Client: The target is a 4Fe-4S binding protein from Bacillota.

Target sequence: MAQKAGKYAAAVGCSGGELARRKIPREVLTGDCRQALAEHPEGILECRWGCLGLGSCAAVCKLGAIKVGARGVAEVDRDKCVGCGLCVKACPQGIIRLVPREQNIVVGCSSRDSGPETRKACDAGCIACGICVKNCPMGAIRLEDNHPVIDESLCVSCGMCASKCPRGVIKDVYGILGPQA

Starting minibinder sequence: MDEDYKEFKEILEEIASVLGGKGEKELEKIEKKYEDIRERFPEAREDPNDEELYEDLEEFIEEIVKFMKKNLDVENKEERELMRRLLRVVLRQ

Modelled complex:
Amino acid sequence: MAQKAGKYAAAVGCSGGELARRKIPREVLTGDCRQALAEHPEGILECRWGCLGLGSCAAVCKLGAIKVGARGVAEVDRDKCVGCGLCVKACPQGIIRLVPREQNIVVGCSSRDSGPETRKACDAGCIACGICVKNCPMGAIRLEDNHPVIDESLCVSCGMCASKCPRGVIKDVYGILGPQA
Amino acid sequence: MDEDYKEFKEILEEIASVLGGKGEKELEKIEKKYEDIRERFPEAREDPNDEELYEDLEEFIEEIVKFMKKNLDVENKEERELMRRLLRVVLRQ
């Protein structure tokens, strides 16, 4: 049964999964993302922001639009997502946001750490290199606290930032010029 | 003509209307390049190392953005949405 698409779709701000260094082995964890955090106040990943891979978002999504993928990171199927925001509220890491459906570019990292710190914590995370800022033909990207922020009033979703990202952090919904979101 | 190509043509017509006849030759070049890219993409999906096609696509995207910046106003919401719609249909390969 077809669902009426909303103005927004969920976007996941992490690309780590199996590429993120862990403080707590995945095999030890029981329960969902909130329970795991409560049981391990020292942190589960070396990265303070990354997806825990335990599926709290998937559990609240009645449409099956968000699931933990094979790499251990939540992934959104935009064809199924209606933008209800339940997954945003369910994520205790706060790394899922609603974006305009017309926005095809997703930043797949939420780290505020420096480049060197991120390299130590995650093989996939944003290293705050600024290449996306430099290569945006619309001037729509800036770094805030070591994190790329896209100004949607200027962005035309051309994908050049995704094409040039050396870490594959900036995603393209269609997976043409960069990794698929 | 499939749905993506129909949408692409409609978007180009809307842009042409906004421009009042200016940029007609540039729009014609954009149309021909889109047709070329579309024709080549089914094979490229089977060859992830088709560097030539992806380089051509990047160049095409840069050409579209340059045209848009020259001829449309990104701060105008309606014209910005035209830009997004064009790039979306181009990227939907």

Consultant: Every structure and outcome we discuss is a computed prediction, and none comes from an experiment.

Client: The first step is M68F, in helix 3 of the binder, where M68 has no lasting contact with the target. What happens?

Consultant: The design ranks better, and M68F enters the baseline. F68 has no lasting target contact either, but other binder residues adjust. R80 and M83 now touch target M138, and R80 leans on target L154 instead of S153, while K69 loses target M138 and V74 loses target L154. The ring may alter the binder's internal packing, which would make the benefit indirect.

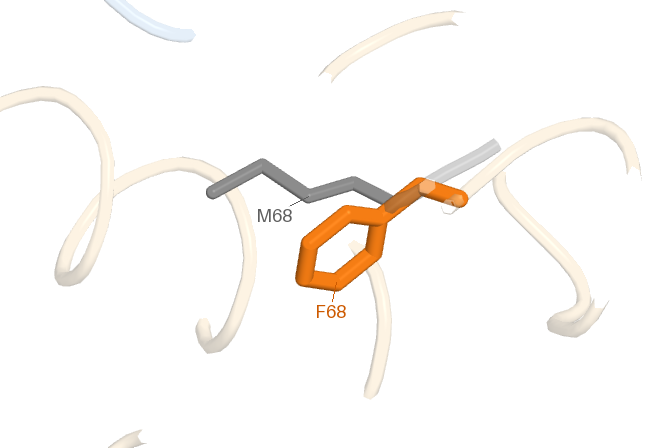
M68F is shown with the old side chain gray and the new one orange; target residues, blue in the close-ups, are too distant to appear here. Only one of the repeated predictions is pictured each time, with dashes for its possible hydrogen bonds; the description keeps to bonds found in a majority of the models.

Client: What about L57K? That helix 3 leucine rests against target L177.

Consultant: The predicted effect is positive, so the baseline becomes M68F+L57K. K57 still touches L177, probably through its long hydrocarbon stem. Binder Y54, R84 and R88 pick up contacts with target L177, E102 and N104, respectively. Some contacts go, including binder F41 with target I176 and binder R80 with target M138. Lysine may suit this spot because it can cover a nonpolar neighbor while leaving its charged tip in water.

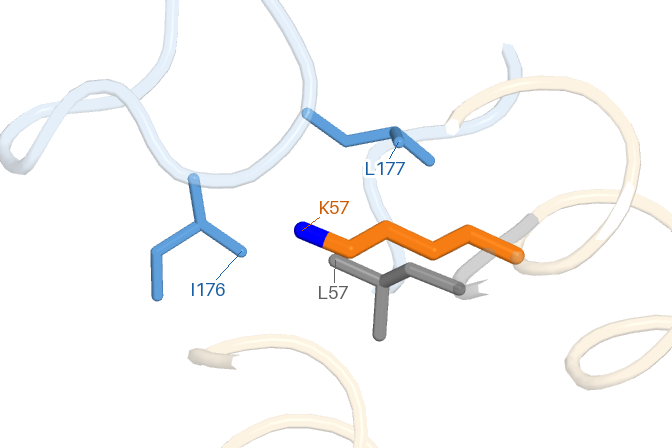
L57K is shown beside target I176 and L177.

Client: In helix 4, binder L87 lies against target V156 and C158. How does L87K fare?

Consultant: It ranks far worse than the baseline, and the binder can no longer be placed reliably on the target. The likely cause is the cost of burying a charge against a nonpolar patch that leucine covers well.

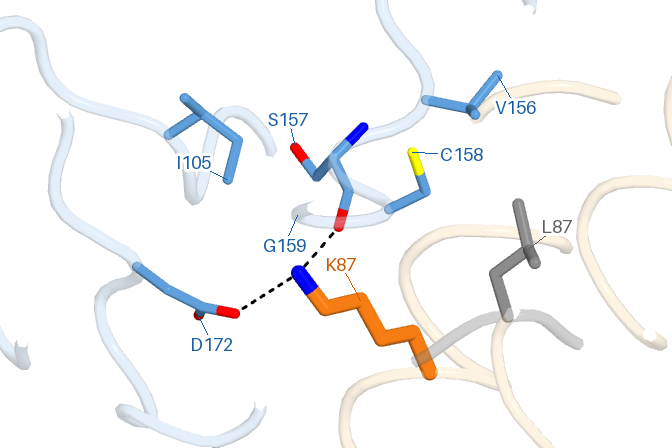
L87K appears among target residues including V156, S157, C158 and D172.

Client: Binder E62, in helix 3, touches target M160. What does E62M do?

Consultant: The predicted effect is neutral, and the baseline keeps E62. M62 holds on to M160 and also reaches target P137. Apparently the negative charge is dispensable here, and the extra nonpolar contact brings no net advantage.

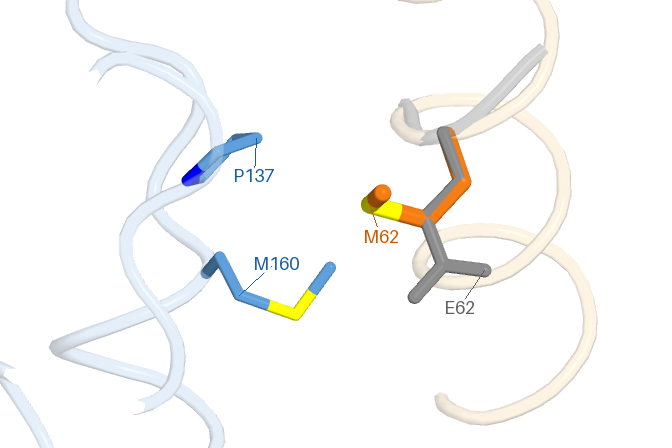
E62M is drawn with target P137 and M160.

Client: And R84F? In the baseline, this helix 4 arginine lies along target E102 and V156.

Consultant: That variant ranks far lower, with no trustworthy model of the complex. Phenylalanine could in principle cover V156, but it has nothing to offer the acidic E102. Arginine's combination of a nonpolar stem and a positive tip probably fits this mixed surface better.

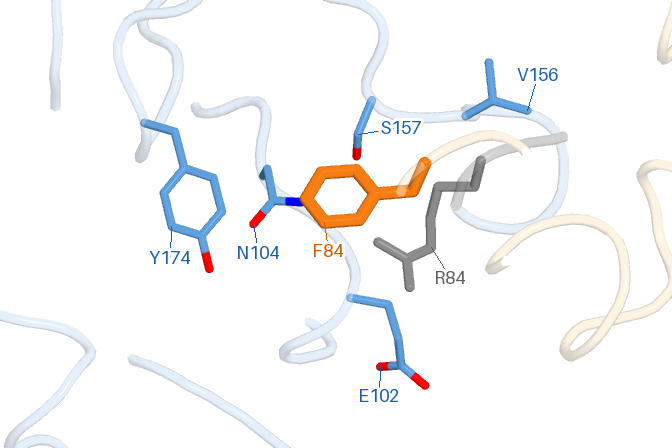
R84F is shown with target E102, N104, V156, S157 and Y174.

Client: Binder V90, also in helix 4, makes no consistent contact with the target. How does V90L compare?

Consultant: It ranks worse, so V90 stays. L90 does not engage the target either, and binder L87 loses its contact with target C158. The larger side chain may nudge the helix enough to disturb that neighbor.

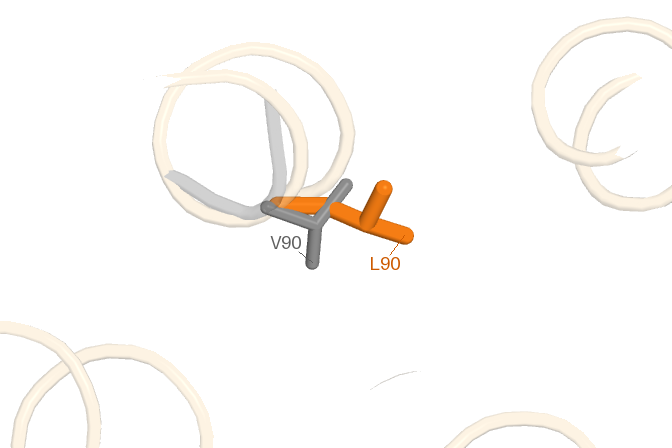
V90L is shown with no target residue near enough to draw.

Client: The next step is E58V, in helix 3. Binder E58 touches target M160, hydrogen-bonds to S163 and forms a salt bridge with K164.

Consultant: The predicted effect is strongly negative. V58 touches target L177 in place of those partners. Binder R80 regains target M138, but binder R88 loses its packing against target N104 and S157, along with its hydrogen bond to the S157 backbone. Valine cannot reproduce glutamate's polar bonds, and their loss seems to unsettle helix 4 as well.

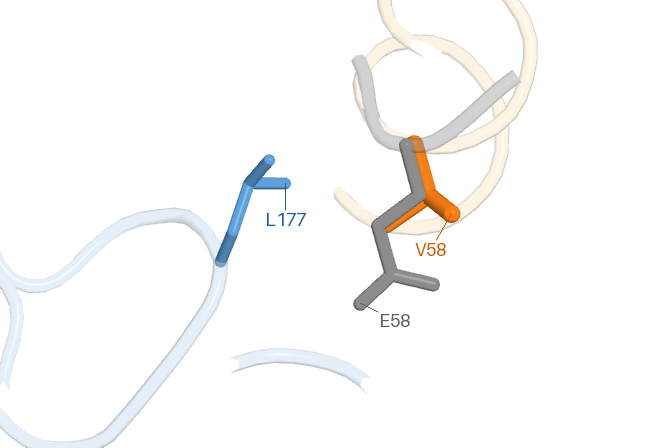
E58V is shown near target L177, with the old binder superimposed on the new pose.

Client: What comes of K77R? Binder K77 sits in helix 4 without a regular partner on the target.

Consultant: It ranks about level with the baseline and is not carried forward. R77 finds no regular partner either, so exchanging one long, positive side chain for another presumably changes little.

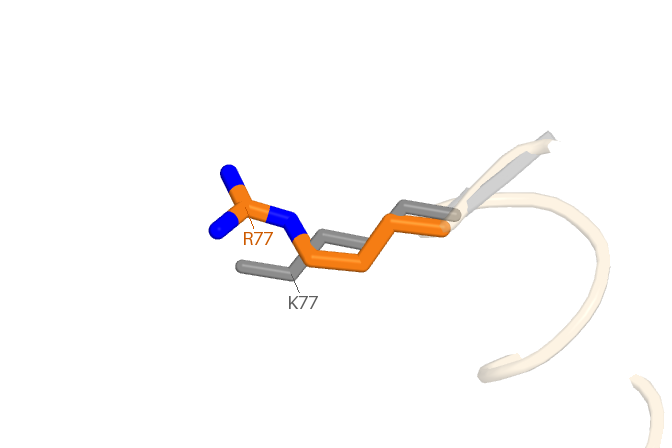
K77R is shown with no target residue within drawing range.

Client: What if binder R84, which touches target E102 and V156, is changed by R84D?

Consultant: The design ranks far worse, and its position on the target becomes uncertain. Aspartate is much shorter and would put a negative charge near E102, so both lost reach and repulsion are plausible causes.

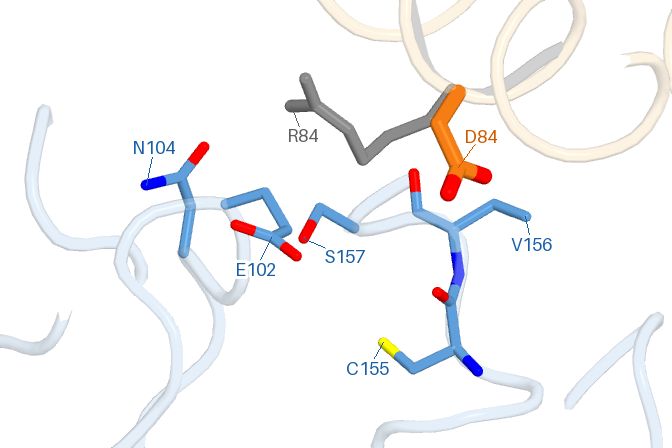
R84D is overlaid on the earlier design's pose, with target E102, N104, C155, V156 and S157.

Client: Binder R92, near the end of helix 4, leans on target I176. How does R92V do?

Consultant: Its predicted effect is large and negative. V92 still touches I176, and binder L91 now does too, but binder R88 loses its packing with target N104 and S157 and its hydrogen bond to the S157 backbone. The local contacts don't explain the drop. The disturbance at R88, which also accompanies E58V, may be what matters.

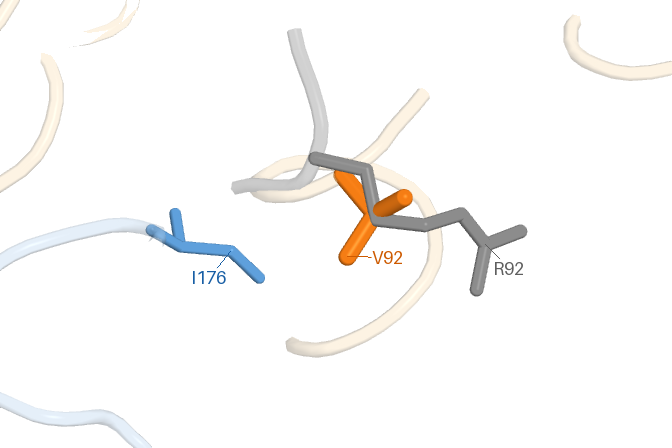
R92V is drawn next to target I176.

Client: How about E58R, replacing the binder glutamate that meets target M160, S163 and K164?

Consultant: It ranks far lower than the baseline. The binder shifts on the target, and R58 hydrogen-bonds to the backbone of target I176 while touching I176 and L177. New contacts appear, such as binder I61 with L177, but binder Y54 and K57 both leave L177, and binder K69 loses its hydrogen bond to the backbone of target P137. Repulsion from K164 may contribute, though the valine result suggests that losing glutamate's interactions is already costly.

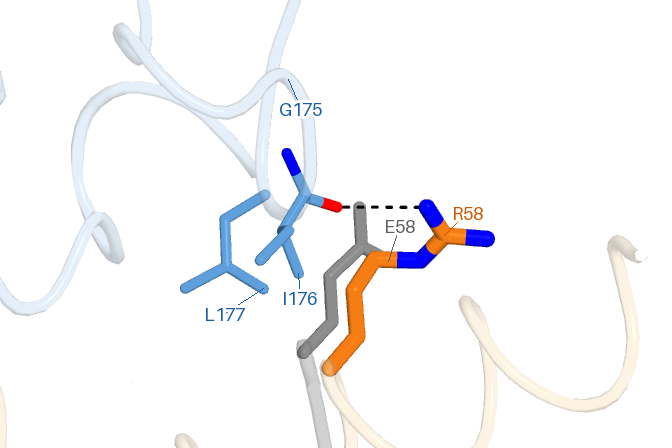
E58R is shown with target G175, I176 and L177, the old binder superimposed on the new pose.

Client: L87Q puts an uncharged polar side chain where the binder's leucine meets target V156 and C158. What is the result?

Consultant: The predicted effect is strongly negative, and no dependable bound arrangement emerges. Since glutamine and lysine both fare badly, charge alone cannot be the explanation. This patch appears to need a hydrophobic side chain.

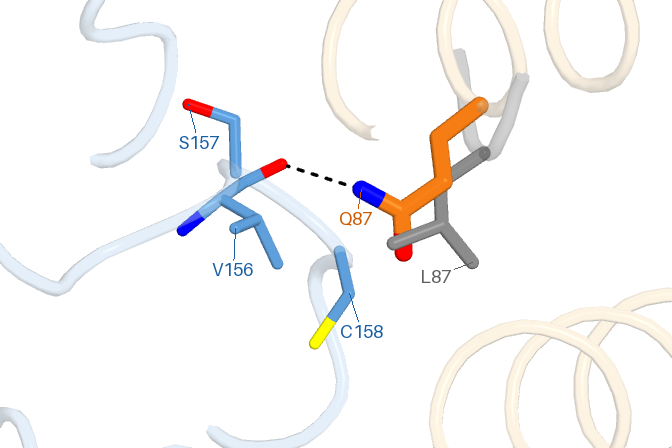
L87Q appears with target V156, S157 and C158.

Client: And R84L, at the binder arginine beside target E102 and V156?

Consultant: It ranks far worse, leaving no reliable placement to inspect. An aromatic, an acidic and an aliphatic replacement now give the same result. All lack arginine's reach and positive charge, and these variants cannot tell us which matters more.

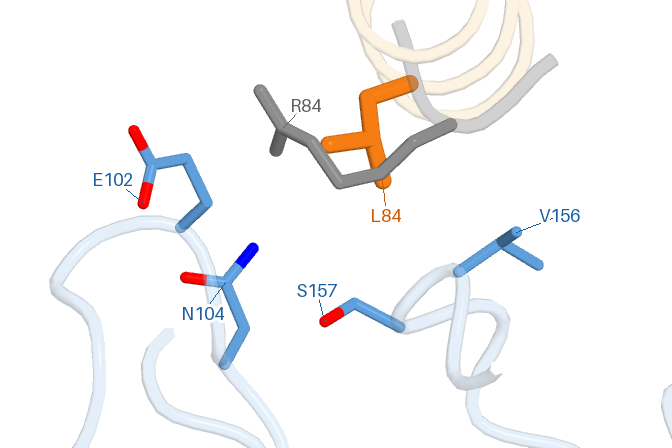
R84L is shown with target E102, N104, V156 and S157.

Client: Binder R88, in helix 4, lies against target N104 and S157, hydrogen-bonds to N104 and the S157 backbone, and forms a salt bridge with D172. What does R88S do?

Consultant: That substitution ranks far lower, and the predictions give no convincing complex. Serine can form hydrogen bonds, but it is uncharged and probably much too short to span these partners.

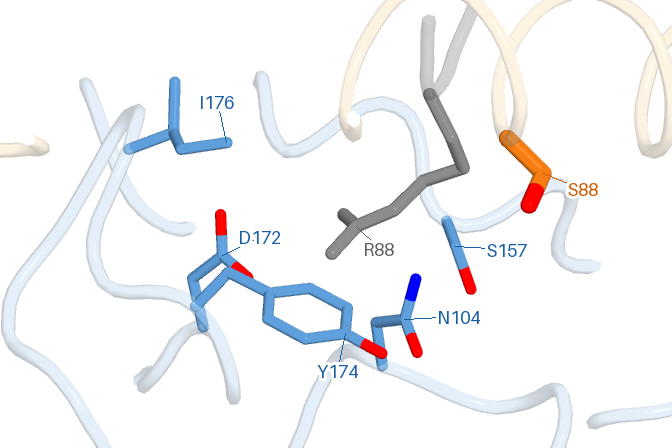
R88S is drawn with target N104, S157, D172, Y174 and I176.

Client: Binder K57 rests against target L177. How does K57E turn out?

Consultant: The predicted effect is strongly negative, with the binder's placement left in doubt. Leucine and lysine both touch L177, whereas glutamate offers less nonpolar surface and adds a negative charge to an already acidic helix. Either could explain the result.

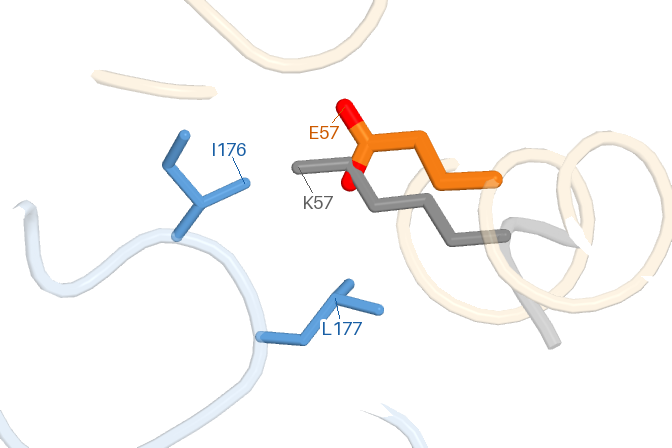
K57E is shown beside target I176 and L177.

Client: Which design is best overall?

Consultant: M68F+L57K, which ranks far higher than the start and has a confidently predicted interface.

Final sequence: MDEDYKEFKEILEEIASVLGGKGEKELEKIEKKYEDIRERFPEAREDPNDEELYEDKEEFIEEIVKFFKKNLDVENKEERELMRRLLRVVLRQ

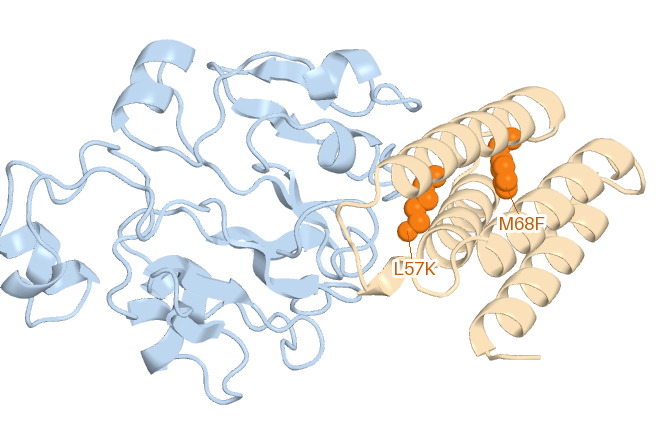
The whole final complex is shown with the target pale blue, the binder pale orange and the side chains changed by M68F+L57K as orange spheres.

Client: So what does this target want from a binder?

Consultant: The predictions favor a hydrophobic center with specific charged residues around it, presented by helices 3 and 4. In the center, binder L87 covers target V156 and C158 and should stay nonpolar. Binder I61, V65, M83 and L91 extend that coverage across target M160, P137, M138 and C158, although no substitution tests them.

Around the center, the favored binder residues are glutamate at 58 for target S163 and K164, arginine at 84 for target E102 and V156, and arginine at 88 for target N104, S157 and D172. Arginine is also much preferred to valine at 92, beside target I176. Lysine is the best of the residues tried at 57, against target L177, and phenylalanine at 68 seems to help indirectly.

Binder positions 62 and 77 tolerate methionine and arginine, respectively, without gain. For predicted binding, avoid polar side chains at 87, glutamate at 57 and leucine's extra bulk at 90, and avoid removing or reversing the charges at 58, 84 and 88.